# Nanobody variants against Enterococcus thioredoxin

The target is a thioredoxin from Enterococcus, a member of a family of small proteins known for thiol–disulfide exchange. The site spans two helices and the neighbouring strands and loops, where hydrophobic side chains lie among acidic ones.

Target sequence: MIIPKSIEELAGYAEKGKNVFFFTADWCGDCNFIKPQMPEIEAEFPQFKFIQVDRDEYIDVAAEWNIFGIPSFVVVNDGQELGRLVNKNRKTKDEIAGFLQRVEG

Starting nanobody: QLQLVESGGGLVQAGGSMRLSCAASGFILFAPMGWHRQAPGKQRELVAKIRRDDPTYDDSVKGRFTISRDNTKNTVYLQMNSLKVEDTAVYYCAAESRIGGRSRYYWGQGTQVTVSS

Folding the sequences together gives this model.
Amino acid sequence: MIIPKSIEELAGYAEKGKNVFFFTADWCGDCNFIKPQMPEIEAEFPQFKFIQVDRDEYIDVAAEWNIFGIPSFVVVNDGQELGRLVNKNRKTKDEIAGFLQRVEG
Amino acid sequence: QLQLVESGGGLVQAGGSMRLSCAASGFILFAPMGWHRQAPGKQRELVAKIRRDDPTYDDSVKGRFTISRDNTKNTVYLQMNSLKVEDTAVYYCAAESRIGGRSRYYWGQGTQVTVSS
Repeated sequence: MIIPKSIEELAGYAEKGKNVFFFTADWCGDCNFIKPQMPEIEAEFPQFKFIQVDRDEYIDVAAEWNIFGIPSFVVVNDGQELGRLVNKNRKTKDEIAGFLQRVEG
Repeated sequence: QLQLVESGGGLVQAGGSMRLSCAASGFILFAPMGWHRQAPGKQRELVAKIRRDDPTYDDSVKGRFTISRDNTKNTVYLQMNSLKVEDTAVYYCAAESRIGGRSRYYWGQGTQVTVSS
């Protein structure tokens, strides 16, 4: 999973490519529940790059993108949002995979 | 809250040049940005826009106006040369965000450009 080192790098992934943005924080128990399962999801969907975004470090991005809970997922292709799974609820591997399958079509 | 702030407008004689700037006071993830203008009694019309590195111009300004973008400063410029009286208008900076659950448009408050003969 890619962790951007700057706002410029994060913006680059939003502008170009087909990317999944995973909004998270270290204090987030529901995020820590899903994080160990992310490698399996990444392997199932190799057509996406997965970008881990710390919600607190990038709070202005989270606000602009209407991320009102974590863990949350937003899929963006070349600056166009394709879909989102955004809420406060704990999410399972199957829910995330189902979401990514629906975004693919 | 994202805001767009235009600067550089004013009074100029026909045939002159002027450069407009638009700075974003917030985060914009490389959204398409551009300039629109509205003359008295007319509808707001697109003047120029830039997507990534690809500019598009209205036919009335081609060859006279140049749009450019400095992504490191979140700033878009409009260089206006060979100005005509019909270029007199309020010029608005605009940006479109396509991320956040819906498309959103951001408009500046506008800057007046007056071209005198």

All structures and outcomes here are computed, and no experiment supports the predicted binding. Residues are numbered sequentially along each chain, without an antibody numbering scheme.

At the start, the nanobody's CDR1 loop lays Phe27, Leu29 and Phe30 against the target's helices, and Arg52 of CDR2 meets target Glu15. In CDR3, the stretch from Arg98 to Gly101 runs beside target Trp65, Asn66 and Glu81, while Arg104 and Tyr106 reach target Glu64. Each variant is made from the running best and compared with it.

## Arg52→Thr

With Arg52→Thr in CDR2, the modelled interaction is essentially unchanged. Arginine rests against target Glu15 and hydrogen-bonds to its backbone. Threonine also touches Glu15 and hydrogen-bonds to it, so the shorter residue appears to do comparable work. The starting design remains the running best.

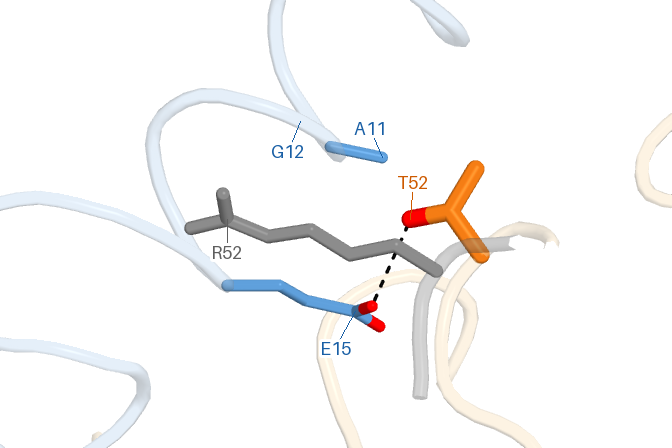
Arg52→Thr near target Ala11 and Glu15, with the old binder laid onto the new pose, the old side chain gray, the new one orange and target residues blue. Here and below, any dashes link polar atoms that lie close in one sampled model; the discussion ignores those that don't recur across predictions.

## Ile99→Met

The CDR3 change Ile99→Met underperforms by a wide margin in silico. Isoleucine nestles against target Trp65, Val76 and Gly79, whereas the methionine variant cannot be placed reliably. Both residues are hydrophobic, which suggests that isoleucine's compact, branched shape matters. Ile99 stays.

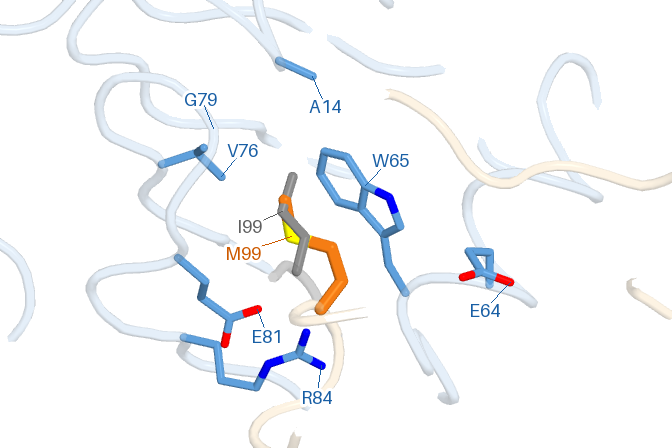
Ile99→Met beside target Trp65, Val76 and Gly79.

## Ile99→Asp

Ile99→Asp makes the modelled interaction much weaker and is set aside. No dependable pose emerges to show what replaces the packing on target Trp65 and Val76. A carboxylate would probably be costly to bury there, particularly near the negative charge of target Glu81.

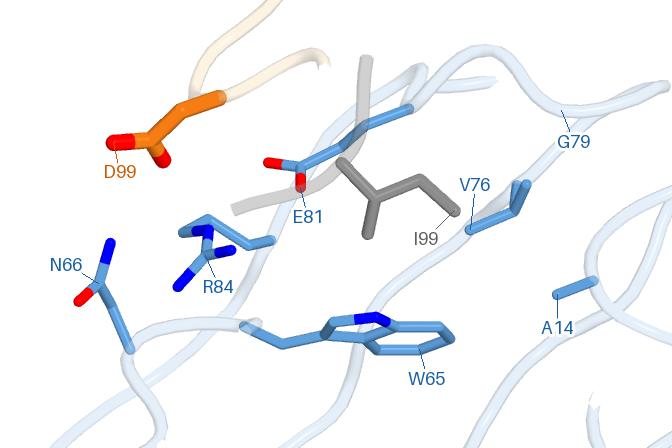
Ile99→Asp laid onto the earlier design's pose, near target Trp65, Val76 and Glu81.

## Gly101→Tyr

The variant carrying Gly101→Tyr in CDR3 underperforms in silico. The glycine backbone hydrogen-bonds to target Glu81, but the variant's placement is uncertain. A large ring may crowd the loop or restrict a conformation open to glycine, which is retained.

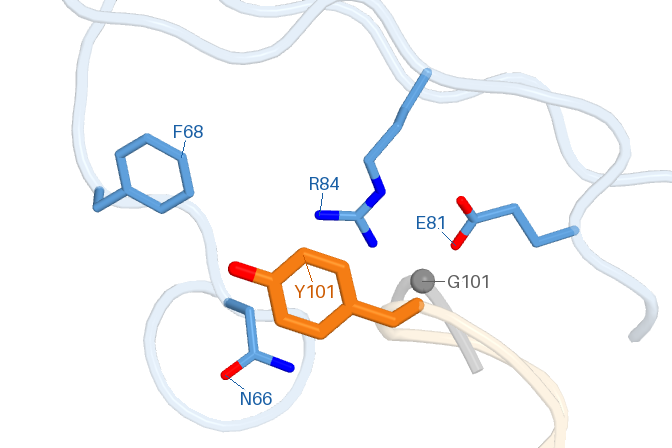
Gly101→Tyr with target Asn66, Phe68, Glu81 and Arg84.

## Ile99→Phe

After Ile99→Phe, the modelled interaction gets far weaker. Isoleucine's fit against target Trp65, Val76 and Gly79 gives way to an unresolved pose. Phenylalanine is amply hydrophobic, but its broad, rigid ring may be a poor match for the space. The running best is unchanged.

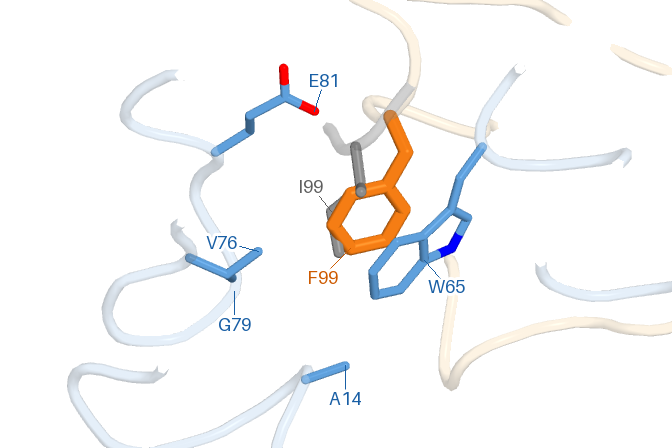
Ile99→Phe among target Ala14, Trp65, Val76 and Gly79.

## Gly100→Ser

Gly100→Ser weakens the modelled interaction and is dropped. This CDR3 glycine uses its backbone to hydrogen-bond with target Asn66 and Glu81. The serine variant yields no trustworthy arrangement, though one plausible reading is that so close a backbone approach leaves little room for a side chain.

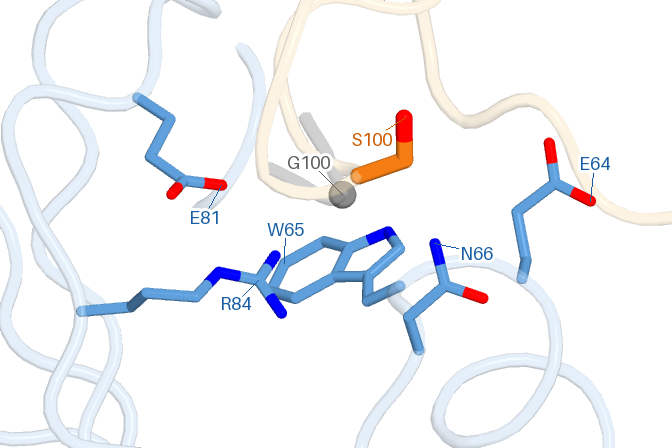
Gly100→Ser near target Trp65, Asn66 and Glu81.

## Tyr106→Arg

In silico, Tyr106→Arg in CDR3 underperforms the running best. Tyrosine hydrogen-bonds to target Glu64. Arginine could in principle pair with that carboxylate, but the model settles on no clear pose, so opposite charge alone seems insufficient. Tyr106 is kept.

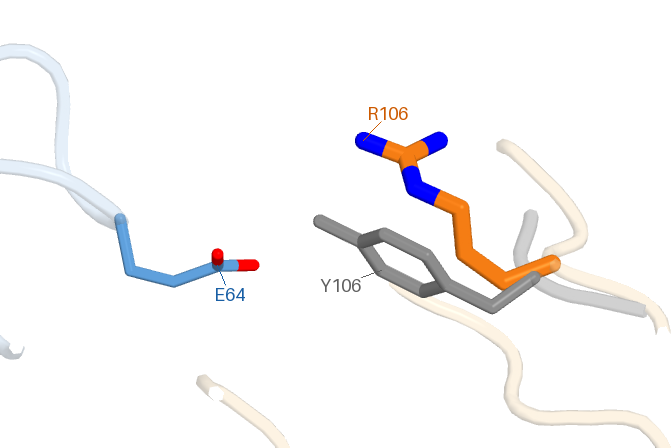
Tyr106→Arg laid onto the earlier design's pose, beside target Glu64.

## Pro32→Val

The CDR1 change Pro32→Val outperforms the starting design in silico. Neither residue makes a lasting contact with the target, but the neighbours adjust. Binder Phe27 gains packing on target Glu64, and binder Phe30 reaches target Ala14. Binder Leu29 gains a backbone hydrogen bond to Glu64 while losing touch with target Ala11.

Proline restricts the backbone, so its removal may let the loop settle more closely on the helices. This variant becomes the running best.

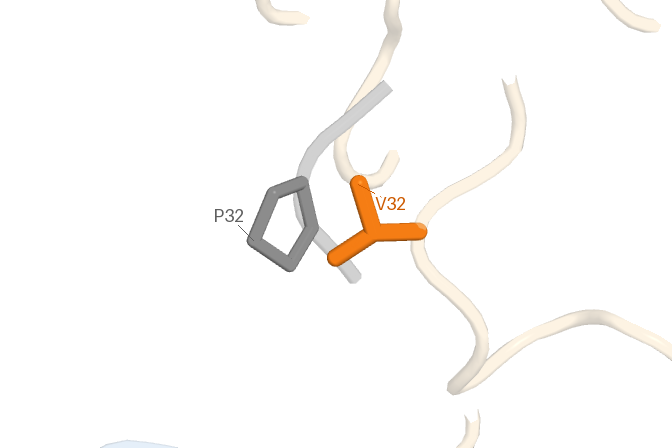
Pro32→Val, with no target residue close enough to be drawn.

## Ile28→Thr

Ile28→Thr in CDR1 leaves the modelled interaction much weaker. Isoleucine only grazes target Glu64. Threonine packs against it, but the pose shifts: binder Phe27 leaves target Asp60 and Glu64 and picks up Ala11, while binder Leu29 loses target Ile7. New contacts, including a salt bridge from binder Arg52 to target Asp78, evidently do not compensate. Ile28 may help position its neighbours, and it stays.

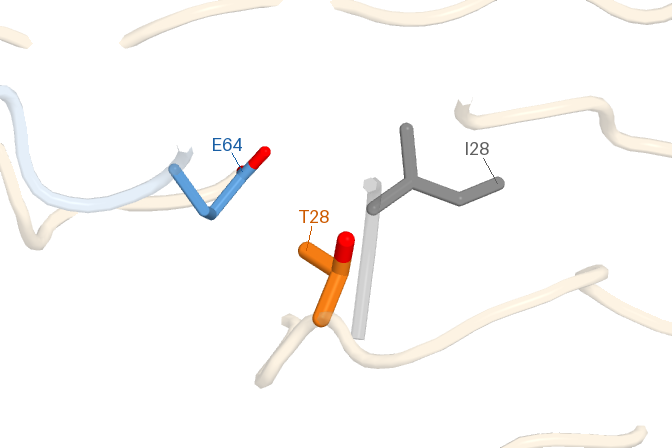
Ile28→Thr next to target Glu64.

## Gly100→Leu

The Gly100→Leu variant underperforms severely in silico and is discarded. Glycine's backbone bonds to target Asn66 and Glu81 cannot be traced in the variant, which lacks a reliable pose. Leucine's setback is larger than serine's, consistent with limited room, although the two were made on different backgrounds.

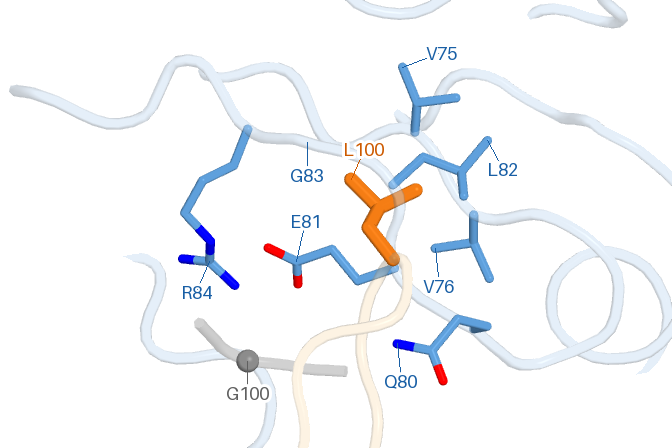
Gly100→Leu laid onto the earlier design's pose, near target Val76, Glu81 and Arg84.

## Arg52→Tyr

Arg52→Tyr performs on a par with the running best in silico. In this background, arginine simply leans on target Glu15, and tyrosine does the same. Together with the threonine result, this suggests a tolerant position that does not require positive charge. The change is not carried forward.

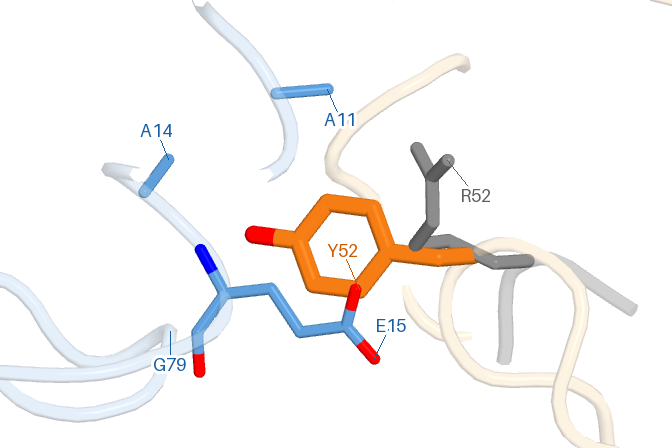
Arg52→Tyr with target Ala11, Ala14 and Glu15.

## Arg51→Pro

The modelled interaction holds about level with Arg51→Pro in CDR2. Arginine forms a salt bridge with target Glu15 and a hydrogen bond to the backbone of target Asp78. Proline keeps neither, and binder Asp53 now lies near the like charge of Glu15. The contacts do not explain why this costs so little. Arg51 remains.

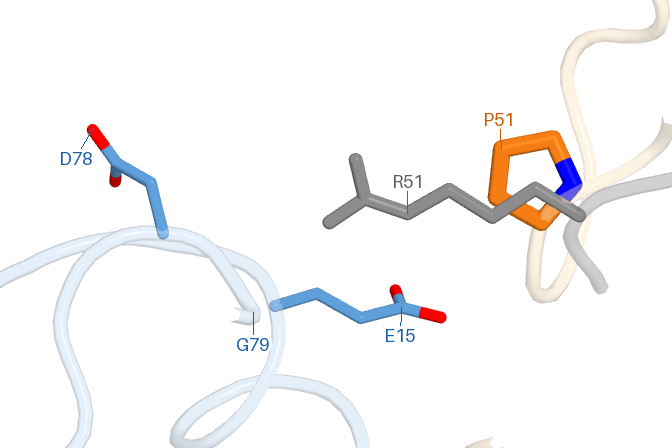
Arg51→Pro near target Glu15, Asp78 and Gly79.

## Arg104→Lys

Arg104→Lys in CDR3 makes no appreciable difference in silico. Although arginine pairs with target Glu64 in the starting design, it has no persistent partner in the running best, and lysine finds none either. Binder Arg98 loses its packing on target Gln80 without evident penalty. The running best keeps Arg104.

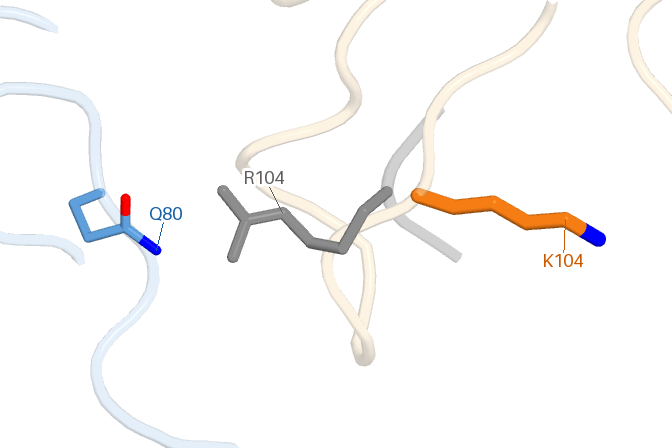
Arg104→Lys with target Gln80.

## Leu29→Phe

With Leu29→Phe in CDR1, the modelled interaction gets stronger. Phenylalanine preserves leucine's packing on target Ile7 and its backbone hydrogen bond to target Glu64, and it extends to target Ala11. The larger ring plausibly covers this nonpolar helix face more fully.

Binder Ala31 also gains a backbone hydrogen bond to Glu64, while the bonds from binder Arg51 to target Asp78 and from binder Gly101 to target Glu81 disappear. Phe29 joins Val32 in the running best.

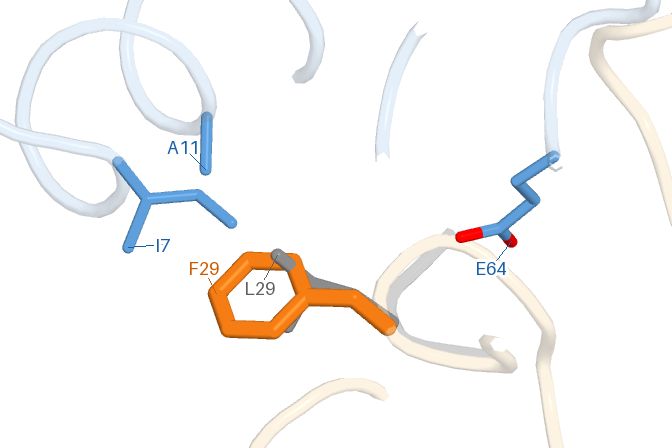
Leu29→Phe beside target Ile7, Ala11 and Glu64.

## Phe29→Trp

Phe29→Trp underperforms in silico. Tryptophan still touches target Ile7, but exchanges Ala11 for Glu8, and the backbone bonds from binder residues 29 and 31 to target Glu64 are lost. Binder Arg51 replaces Arg52 as the salt-bridge partner of target Glu15. The indole may be too large to fit while the loop backbone stays close to Glu64. Phe29 is retained.

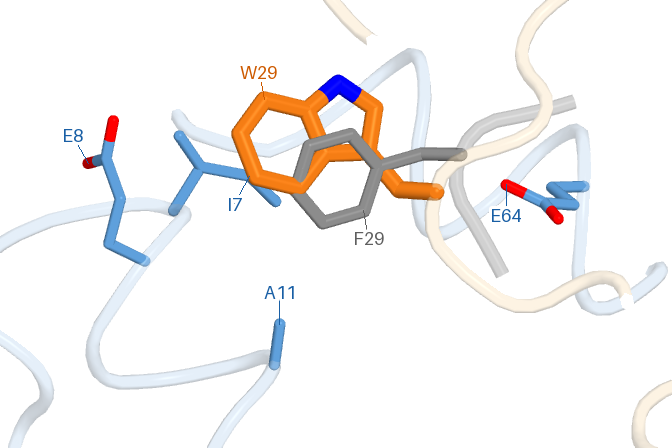
Phe29→Trp with target Ile7, Glu8, Ala11 and Glu64.

## Phe30→Tyr

The modelled interaction weakens sharply with Phe30→Tyr in CDR1. Phenylalanine sits between the helices, touching target Leu10, Ala11, Ala14, Val61, Glu64 and Trp65, with its backbone hydrogen-bonded to Glu64. Tyrosine merely brushes Glu64. The pose moves, and binder Phe27 and Phe29 lose contacts too. The added hydroxyl probably finds neither room nor a partner in this largely nonpolar recess, and the change is dropped.

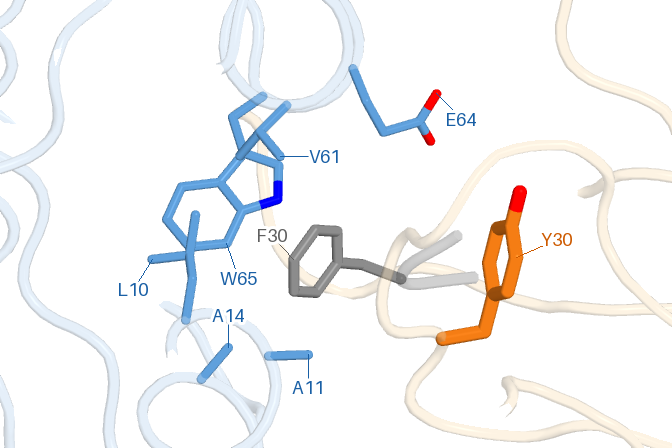
Phe30→Tyr with target Leu10, Ala11, Ala14, Val61, Glu64 and Trp65.

## Ile99→Trp

Ile99→Trp greatly underperforms the running best in silico. Tryptophan keeps isoleucine's contacts with target Trp65 and Val76, adds Ala14 and Gly79, and makes a backbone hydrogen bond to target Arg84. However, binder Phe30 loses Ala14, and binder Arg98 loses its packing and hydrogen bond with target Gln80. The bulky ring seems to gain contacts at its neighbours' expense. Ile99 stays.

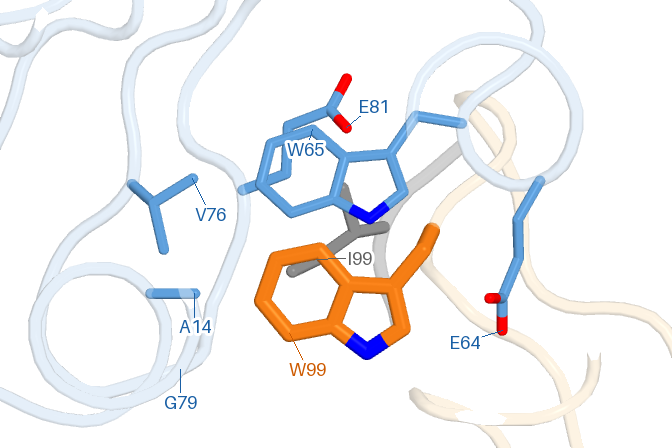
Ile99→Trp among target Ala14, Trp65, Val76 and Gly79.

## Phe27→Tyr

Phe27→Tyr in CDR1 gives a far weaker modelled interaction and is not adopted. Phenylalanine lies across target Ile7, Asp60, Val61 and Glu64, of which tyrosine retains only Asp60. Hydrogen bonds return at binder Arg51 and Gly101, while binder Arg98 loses its bond to target Gln80. The hydroxyl's need for a polar partner may draw the ring away from the hydrophobic surface.

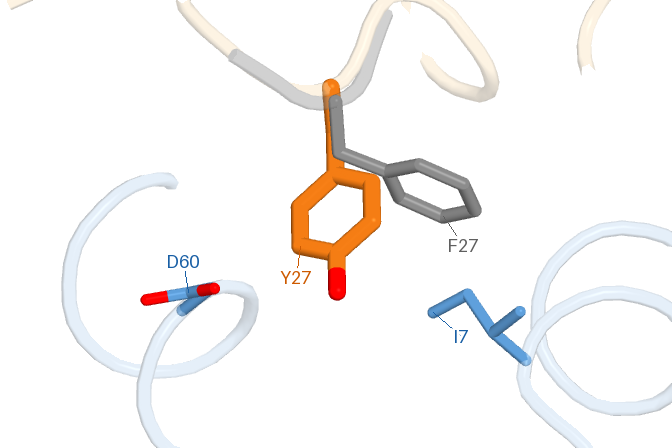
Phe27→Tyr near target Ile7 and Asp60, with the old binder laid onto the new pose.

## The resulting design: Pro32→Val + Leu29→Phe

The best design overall carries Pro32→Val + Leu29→Phe. It far outperforms the start in silico, although its interface is predicted with only moderate confidence.

Final sequence: QLQLVESGGGLVQAGGSMRLSCAASGFIFFAVMGWHRQAPGKQRELVAKIRRDDPTYDDSVKGRFTISRDNTKNTVYLQMNSLKVEDTAVYYCAAESRIGGRSRYYWGQGTQVTVSS

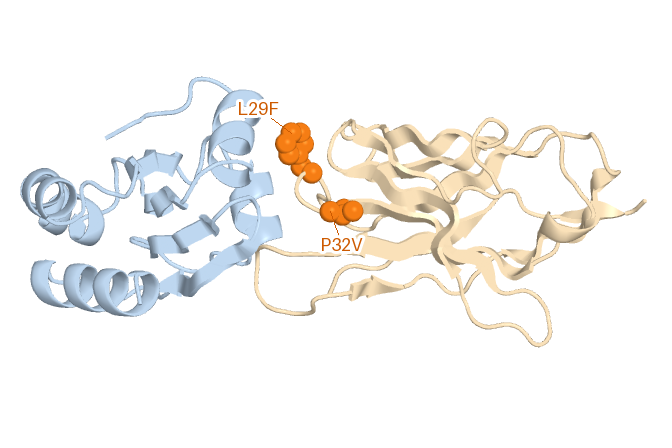
The whole final complex, with the target pale blue, the binder pale orange and the side chains that differ from the start as orange spheres.

## What this target wants from a binder

The predictions favor phenylalanines at binder positions 27, 29 and 30, spread over the target's helices, with the CDR1 backbone hydrogen-bonded to target Glu64. Supporting residues matter despite making little or no contact: valine is preferred to proline at 32, and isoleucine to threonine at 28, probably through their effects on loop shape.

In CDR3, they favor Ile99 against target Trp65 and Val76, and glycines at 100 and 101. The backbone of binder Arg98 pairs with that of target Glu81, while binder Gly100 bonds to target Asn66 and Glu81. Despite the site's acidity, positive charge seems secondary, since either Arg51 or Arg52 of the binder can be replaced with little predicted effect.

The changes to avoid, by these predictions, are hydroxyls on the rings at binder positions 27 and 30, tryptophan at 29, side chains on the two glycines, and arginine at 106. At 99, the flexible, acidic and aromatic replacements all do far worse than compact, branched isoleucine.